Designing a minibinder against a bacterial ABC transporter ATP-binding protein

How can a small helical protein cover exposed aromatic and aliphatic side chains while also satisfying the arginines, lysines and backbone groups among them? That is the problem posed by this site on a bacterial ABC transporter ATP-binding protein. All structures and binding changes described here come from computation, and none has been checked by experiment.

Target sequence: MPIVIDQVSKNFGATRALDKISLTIEDGTFVTILGASGCGKSTLLNMLAGLTPTSAGRLTLDGRPIMKPGPDRVVVFQQPGLYPWLSLRDNIAFGLRMRDAGQIDWKLVDELIDIIGLKGFEKHKPYELSGGMQQRVAIARALVMQPRVLLMDEPFGALDAQTRRTMQQFLLDLWERIHATVVFITHDIDEAILLGSRLVVMSTRPGRIALTSEIPLARPRHWEMMLEPAFLDLKRQAMAILSV

Starting binder: MSLAEKALKKFIKRIKKYVDNEEVVERIEKFWKKHFSNITLEDFEKDPEKASEKVIKKLEKLFKEFDNYLPILMDLLGEELAELLAEKEAKKQ

Backbone model:
Amino acid sequence: MPIVIDQVSKNFGATRALDKISLTIEDGTFVTILGASGCGKSTLLNMLAGLTPTSAGRLTLDGRPIMKPGPDRVVVFQQPGLYPWLSLRDNIAFGLRMRDAGQIDWKLVDELIDIIGLKGFEKHKPYELSGGMQQRVAIARALVMQPRVLLMDEPFGALDAQTRRTMQQFLLDLWERIHATVVFITHDIDEAILLGSRLVVMSTRPGRIALTSEIPLARPRHWEMMLEPAFLDLKRQAMAILSV
Amino acid sequence: MSLAEKALKKFIKRIKKYVDNEEVVERIEKFWKKHFSNITLEDFEKDPEKASEKVIKKLEKLFKEFDNYLPILMDLLGEELAELLAEKEAKKQ
Repeated sequence: MPIVIDQVSKNFGATRALDKISLTIEDGTFVTILGASGCGKSTLLNMLAGLTPTSAGRLTLDGRPIMKPGPDRVVVFQQPGLYPWLSLRDNIAFGLRMRDAGQIDWKLVDELIDIIGLKGFEKHKPYELSGGMQQRVAIARALVMQPRVLLMDEPFGALDAQTRRTMQQFLLDLWERIHATVVFITHDIDEAILLGSRLVVMSTRPGRIALTSEIPLARPRHWEMMLEPAFLDLKRQAMAILSV
Repeated sequence: MSLAEKALKKFIKRIKKYVDNEEVVERIEKFWKKHFSNITLEDFEKDPEKASEKVIKKLEKLFKEFDNYLPILMDLLGEELAELLAEKEAKKQ
């Protein structure tokens, strides 16, 4: 069963942050939510995470109201938030240790280390890892909890351009292996179109959905697709909505 | 205001950005003051493994109380603890 956002609004005092958002996110899809700073895309993600209640409308996962956070929906933030005194391996296992200290699935942890391309770095501390490597660890830490939905809040926003492109390719390759349900928040038009199966563009003040479109690009994705007419058409539409 | 108090204020400000429930935020703040206020850089210098286990045991208690917040709190806590340790390390120099 999908995530269903049905006529959802959010007010903070007198300010309406989100106005009548309706969107269905199907299982195993990669949905990118594109919008300018202040458009309410992080507010929407926080409501999907169960951290912030709706002011109106309904928000469900598998037909059940999202009322609180839980392990079925895990968030990856822009900053990796790794514990500096823990190794890479122990950081990835952290959520399992907190939940089930005597039943850590070390096989799954080690498989994820291999999948993220960091085999051999298991004993390294975060300060011994590049920013891109740290974010791969944070993604693996989220995945080890085996969430129904992975919520990503501008996860590559703090990275330089070259590292960001490397991480985008990493995420594309990872998604081809796991096919998780992903909600990916970004302000980067190229990133939103390249990564997503479905593009959602939000306008601002208040946040509204201005465009919802399937992204008609084949998988697996590669950078040359940014030159395809379908990519450029979506980019022009998004640019018009974001007034860029 | 002490370094620990500054770190707590930054942590609570960040939690409020994501968690729109004043009761939960207040409970987390009380837990932090009770259990994390006595963690020192000196403890990590003397015996890093013992200090690490001390922090881990406190986090286990936190997540028993706030188990449904584990997916969000683990990242936010990691970032704030890293900043706290980095600030103490810089002032030591």

Substitutions are always in the binder. Each trial is compared with the parent, the best design up to that point, and its substitutions carry forward only if it becomes the new parent.

Trial 1. Binder Ser52 hydrogen-bonds to target Trp85, and binder Ile72 rests on target Leu51 and Phe77. What does Ser52Ala + Ile72Val do?

Result: Computed binding goes up, and this becomes the parent. Both smaller residues keep their packing partners, and binder Ile56 now reaches target Phe94. The lost serine hydrogen bond appears dispensable, though neither substitution can be credited alone.

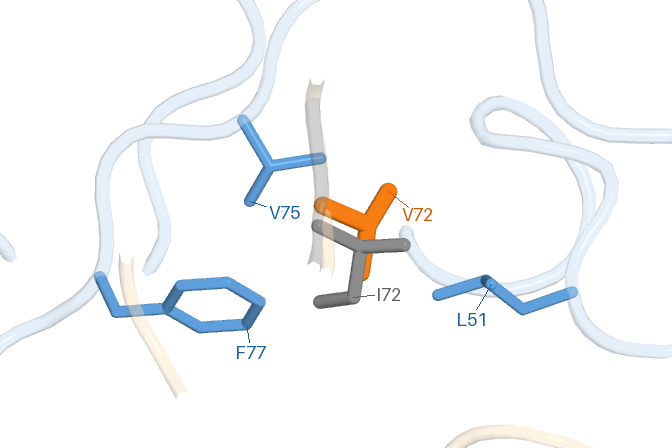
Ile72Val is shown with the old side chain in gray, the new in orange, and target Leu51, Val75 and Phe77 in blue. Here and below, any dashes link polar atoms that lie close in one sampled model; the text goes by what most predictions agree on, which may be fewer bonds.

Trial 2. Binder Asp75 touches target Phe77 and forms a salt bridge with target Arg141, while binder Leu81 lies against target Tyr83 and Trp85. How does Asp75Asn + Leu81Arg fare?

Result: Computed binding goes down sharply, and the binder cannot be placed reliably. A charge replacing leucine against two aromatic rings is a plausible cause.

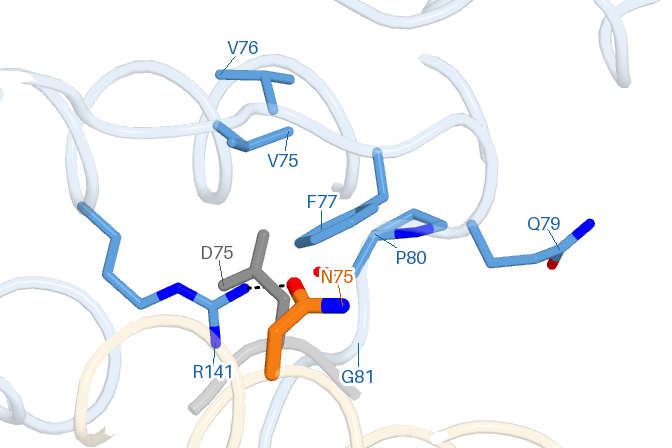
Asp75Asn is shown with target Phe77, Gln79 and Arg141.

Trial 3. Binder Lys17 grazes target Asn46, binder Tyr18 meets target Phe77 and Thr52, and binder Pro71 touches target Val74. What follows from Lys17Arg + Tyr18Val + Pro71Asp?

Result: Computed binding drops steeply. Binder Arg17 and Asp71 keep the old contacts, but Val18 touches only target Leu51, and binder Glu53 loses its salt bridge to target Arg97. Losing the tyrosine's packing and hydrogen bond may contribute.

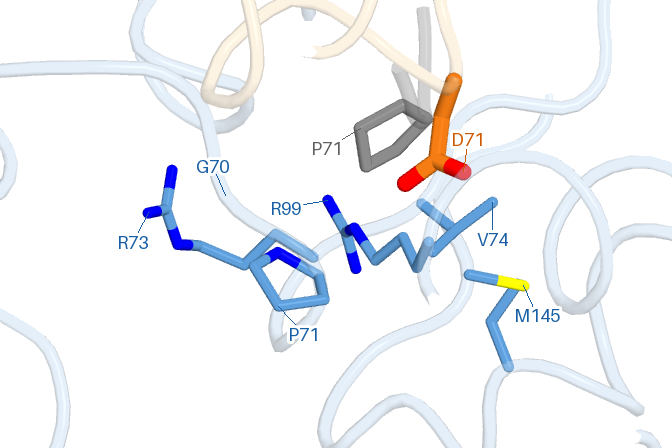
Pro71Asp is shown with target Val74, Arg99 and Met145.

Trial 4. Binder Asp75 sits against target Phe77 and pairs with target Arg141. What happens with Asp75Ser alone?

Result: Computed binding goes up, giving a new parent. Serine keeps the ring contact and replaces the salt bridge with a hydrogen bond. A small neutral hydroxyl probably costs less to remove from water than a carboxylate does.

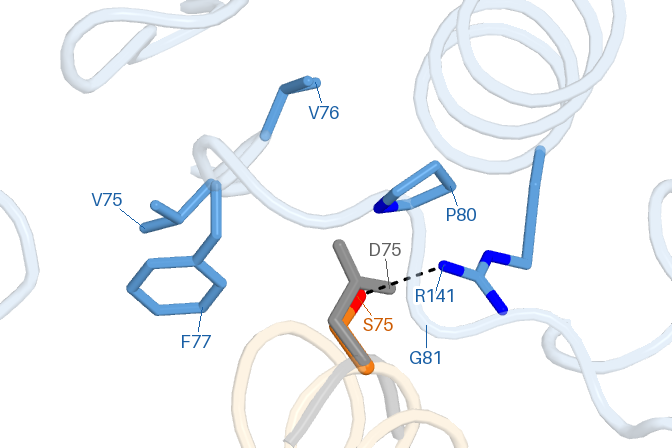
Asp75Ser is shown with target Phe77, Gly81 and Arg141.

Trial 5. Binder Ser75 bonds to target Arg141 and, like neighboring Leu76, touches target Phe77; binder Ala82 skims target Leu82 and Pro84. What does Ser75Asn + Leu76Phe + Ala82Thr do?

Result: Computed binding goes down. Both ring contacts persist, but binder Asn75 bonds to the backbone of target Gln79 and Pro80 instead of the arginine, and binder Thr82 bonds to that of target Leu82. These hydrogen bonds may not repay the cost of burying larger polar groups.

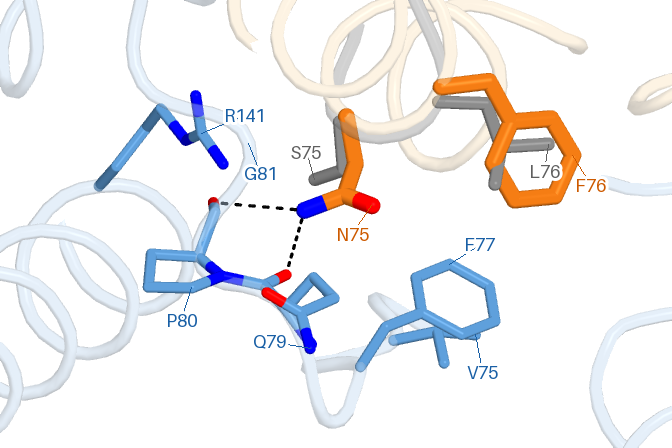
Ser75Asn + Leu76Phe is shown with target Phe77, Gln79, Pro80 and Arg141.

Trial 6. Binder Phe63 lies on target Phe94 and Met98, while binder Leu77 and Gly78 brush the target loop around Tyr83. How does Phe63His + Leu77Ser + Gly78Tyr compare?

Result: Computed binding falls a long way, with no dependable model of the complex. Lost hydrophobic surface or crowding where glycine stood could be responsible.

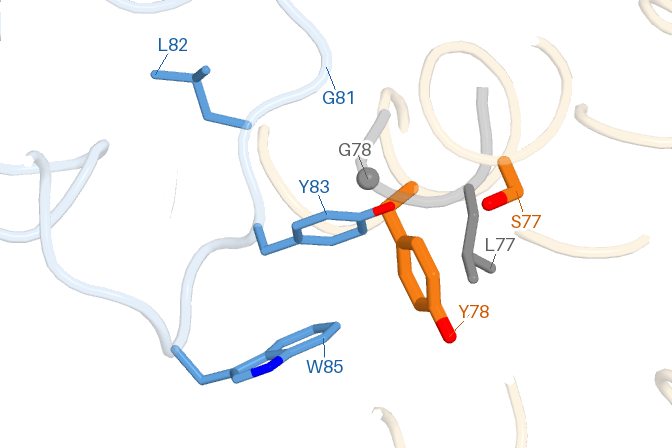
Leu77Ser + Gly78Tyr is shown with target Gly81, Leu82, Tyr83 and Trp85.

Trial 7. Binder Ala52 touches target Trp85, binder Asn68 shares a backbone hydrogen bond with target Gly70, and binder Leu77 grazes target Tyr83. What comes of Ala52Trp + Asn68Ile + Leu77Tyr?

Result: Computed binding goes down greatly, and the binder's placement is uncertain. Tryptophan may be too bulky for a position that accommodates serine or alanine.

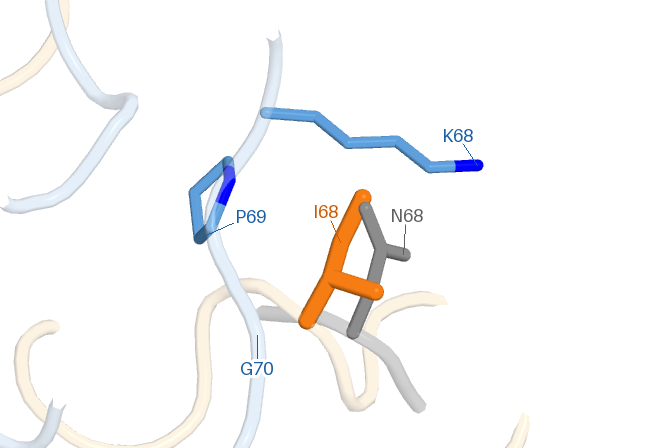
Asn68Ile is shown with target Lys68, Pro69 and Gly70.

Trial 8. Binder Tyr18 touches target Phe77, binder Leu70 meets target Gly95, Met98 and Met145, and binder Glu79 contacts target Gln79. What does Tyr18Ile + Leu70Phe + Glu79Asp do?

Result: Computed binding goes down sharply. Yet binder Ile18 adds target Leu51 and Thr52, binder Phe70 adds target Phe94, and binder Asp79 bonds to the backbone of target Gly81. Binder Asn68 loses its backbone bond, but the contacts do not readily explain so large a drop.

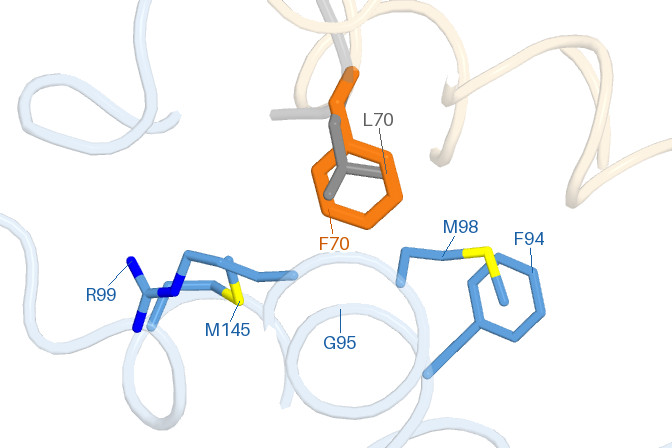
Leu70Phe is shown with target Phe94, Gly95, Met98 and Met145.

Trial 9. Binder Phe44 leans on target Trp85, and binder Pro71 on target Val74. What is the effect of Phe44Met + Pro71Glu?

Result: Computed binding goes down. Both contacts survive, and binder Glu71 gains further packing and a salt bridge to target Arg99. Nearby, binder Asn68 loses its backbone bond, so a shifted loop may offset those gains.

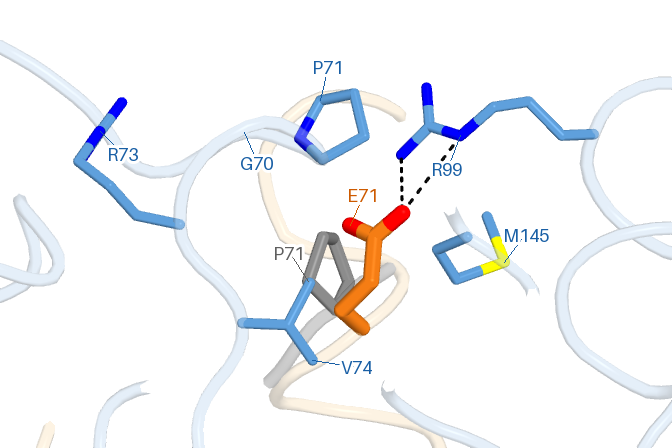
Pro71Glu is shown with target Val74, Arg99 and Met145.

Trial 10. Binder Leu76, in the fifth helix, rests against target Phe77. What does Leu76Val do?

Result: Computed binding falls steeply. Valine makes no lasting target contact, and the binder's fourth helix loses contacts with target Trp85, Leu86 and Arg97. Shorter and less suited to a helix, valine probably unsettles how the binder sits.

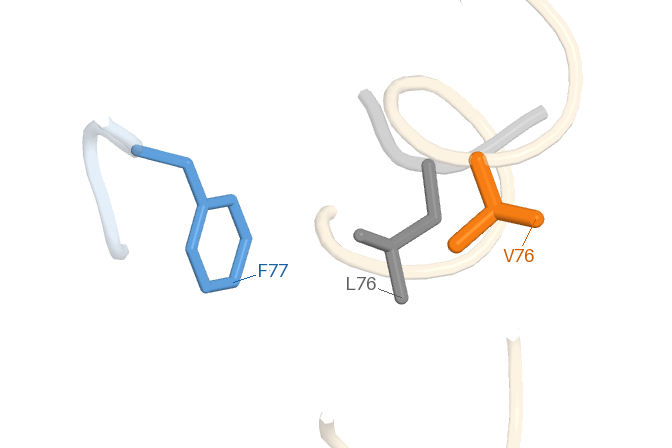
Leu76Val is shown with target Phe77.

Trial 11. Binder Ile56 meets target Leu86, Phe94 and Arg97, while binder Asn68 and Pro71 contact target Gly70 and Val74, respectively. How does Ile56Val + Asn68Phe + Pro71Glu fare?

Result: Computed binding goes down by a wide margin. Binder Phe68 spreads over target Pro69 through Pro71, and binder Glu71 stays on target Val74, but binder Val56 retains only target Arg97. Thinner packing there and around target Met145 may explain the loss.

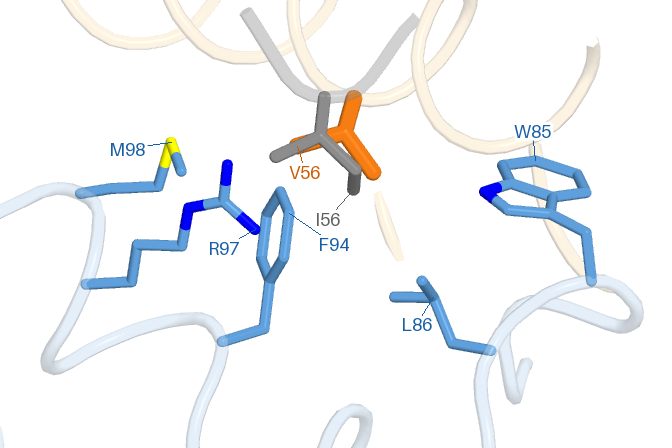
Ile56Val is shown with target Leu86, Phe94 and Arg97.

Trial 12. Binder Lys57 lies near the like charge of target Arg97, binder Phe63 covers target Phe94 and Met98, and binder Ser75 meets target Phe77 and Arg141. What follows from Lys57Glu + Phe63Val + Ser75Val?

Result: Computed binding drops heavily. Binder Glu57 finds no stable partner, Val63 loses the aromatic contact, and Val75 loses the hydrogen bond. Salt bridges to target Arg97 also vanish, and these losses likely outweigh any relief of repulsion.

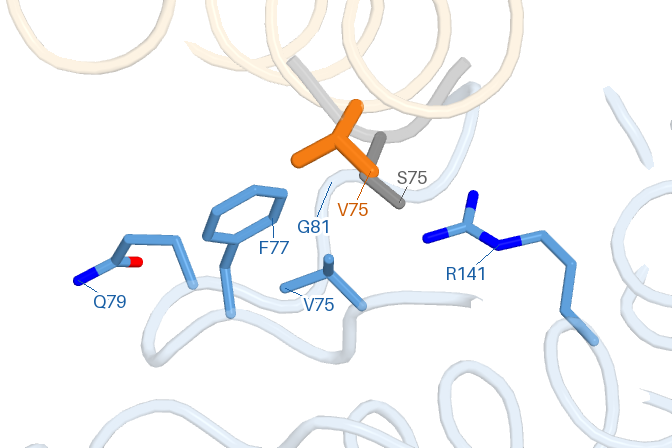
Ser75Val is shown with target Phe77 and Arg141.

Trial 13. Binder Asn68 bonds through its backbone to target Gly70, binder Glu79 touches target Gln79, and binder Leu85 touches target Pro84. What does Asn68Asp + Glu79Gln + Leu85His do?

Result: Computed binding goes up, and this design becomes the parent. Binder Asp68 adds a salt bridge to target Lys68, binder Gln79 bonds to the backbone of target Gln79, and binder His85 also reaches target Tyr127. Better polar matching is a likely reason, though the individual shares are unknown.

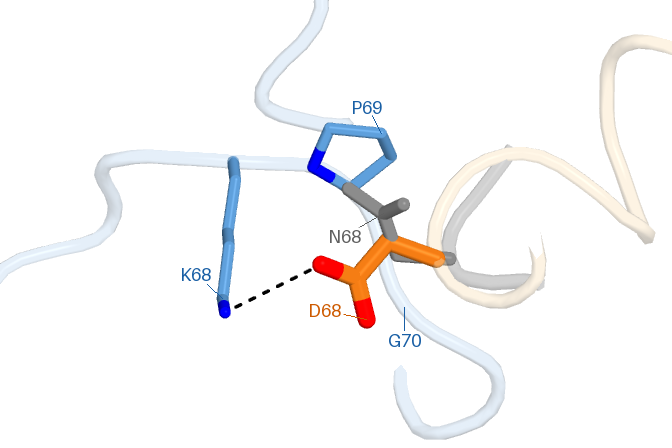
Asn68Asp is shown with target Lys68, Pro69 and Gly70.

Trial 14. Binder Lys17 skims target Asn46, and binder Ile56 touches target Leu86 and Arg97. Binder Met74 meets target Phe94, Gly95 and Arg141, with a backbone bond to target Tyr83. How does Lys17Tyr + Ile56Val + Met74Lys compare?

Result: Computed binding goes down. Binder Tyr17 has no lasting contact, binder Val56 loses target Leu86, and binder Lys74 keeps most of methionine's partners. Its positive charge beside target Arg141 is probably unfavorable.

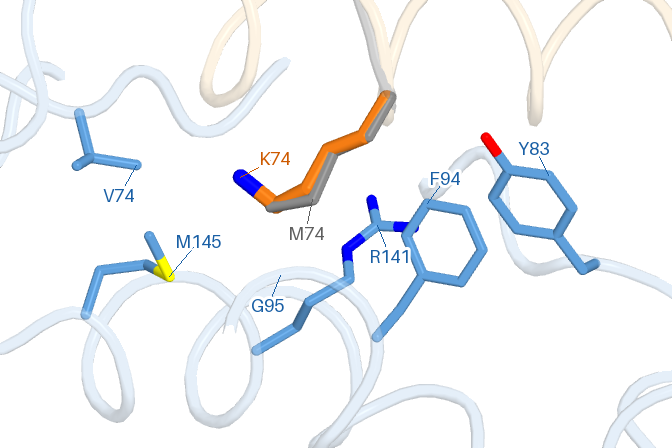
Met74Lys is shown with target Tyr83, Phe94 and Arg141.

Trial 15. Binder Ile56 contacts target Leu86 and Arg97, binder Pro71 touches target Val74 and Met145, and binder Met74 sits among target Tyr83, Phe94, Gly95 and Arg141. What comes of Ile56Glu + Pro71Asp + Met74Leu?

Result: Computed binding goes up, making this the parent. Binder Glu56 hydrogen-bonds to target Trp85 and forms a salt bridge with target Arg97. Binder Leu74 adds packing against target Tyr83, while binder Asp71 keeps target Val74. The glutamate's pairing and the leucine's fit may both help.

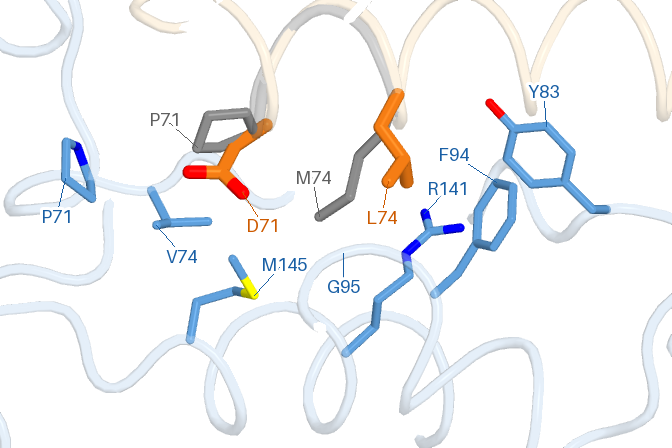
Pro71Asp + Met74Leu is shown with target Val74, Tyr83, Phe94 and Arg141.

Trial 16. Binder Ser37 has no regular target partner, binder Leu70 touches target Met98 and Arg99, and binder Leu81 touches target Tyr83 and Trp85. What does Ser37Ala + Leu70His + Leu81Phe do?

Result: Computed binding is essentially unchanged, so the parent stays. Binder Ala37 remains unengaged, binder His70 trades target Met98 for a bond to the backbone of target Gly95, and binder Phe81 adds target Pro84. Gains and losses may cancel.

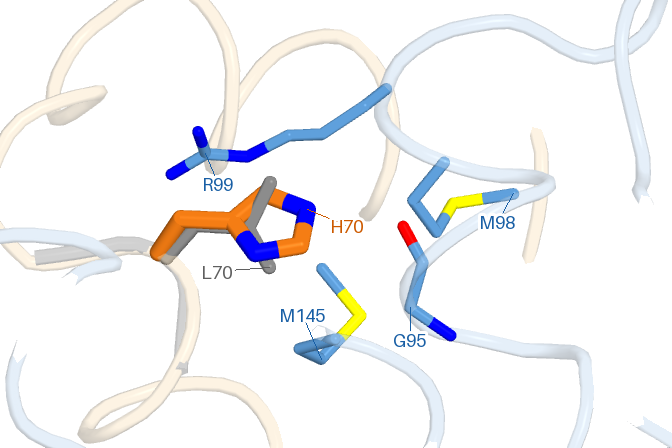
Leu70His is shown with target Gly95, Met98 and Arg99.

Trial 17. Binder Phe44 now lacks a consistent target contact, binder Phe63 rests on target Met98, and binder Glu83 grazes target Gln79. How does Phe44His + Phe63His + Glu83Ala fare?

Result: Computed binding goes down sharply. Binder His63 touches target Met98 and Arg99, binder His44 and Ala83 are unengaged, and binder Glu56 loses its packing against target Trp85. These modest changes explain little; the phenylalanines may support the binder's own fold.

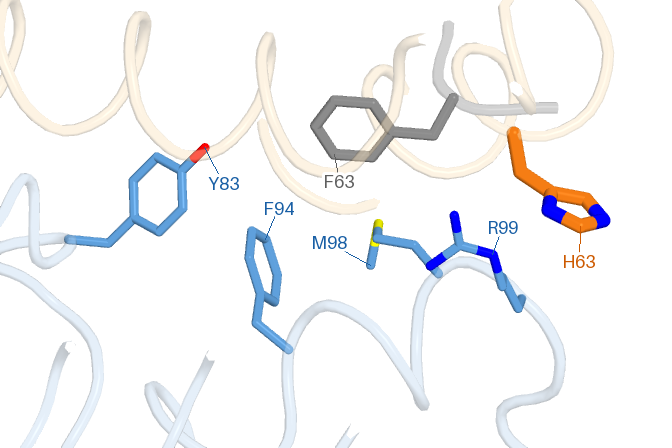
Phe63His is shown with target Phe94, Met98 and Arg99.

The best design overall comes from trial 15, and its computed binding is far above that of the start, with a confidently modelled interface. It carries Ser52Ala + Ile56Glu + Asn68Asp + Pro71Asp + Ile72Val + Met74Leu + Asp75Ser + Glu79Gln + Leu85His.

Final binder: MSLAEKALKKFIKRIKKYVDNEEVVERIEKFWKKHFSNITLEDFEKDPEKAAEKVEKKLEKLFKEFDDYLDVLLSLLGQELAELHAEKEAKKQ

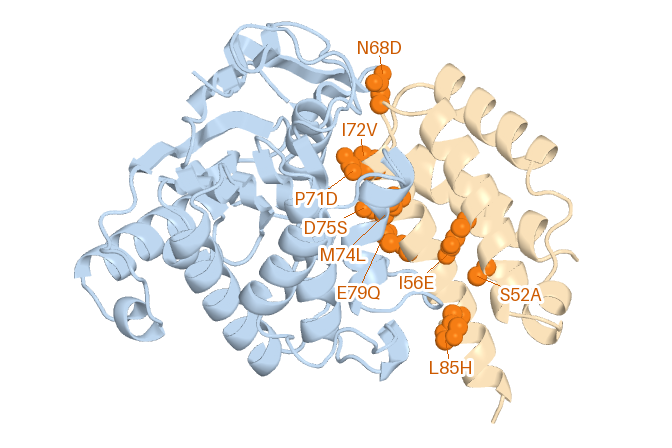
The final complex is shown with the target in pale blue, the binder in pale orange, and side chains that differ from the start as orange spheres.

The predictions favor a binder that covers the target's hydrophobic groups: binder Tyr18 and Leu76 on target Phe77; binder Ala52, Val55 and Leu81 on target Trp85; and binder Leu59, Phe63 and Leu74 across target Phe94 and Met98. Around this core they favor acids at binder positions 20, 56 and 68, facing target Lys10, Arg97 and Lys68, and a hydrogen-bonding glutamine at binder position 79.

The clearest preferences, each tested alone, are serine over aspartate at binder position 75 and leucine over valine at 76. Combined substitutions argue more tentatively against bulk at binder positions 52 and 78, positive charge at 74 and 81, valine at 56, and replacing Tyr18 or Phe63. Extra contacts alone do not ensure better predicted binding, especially when existing packing is lost to make them.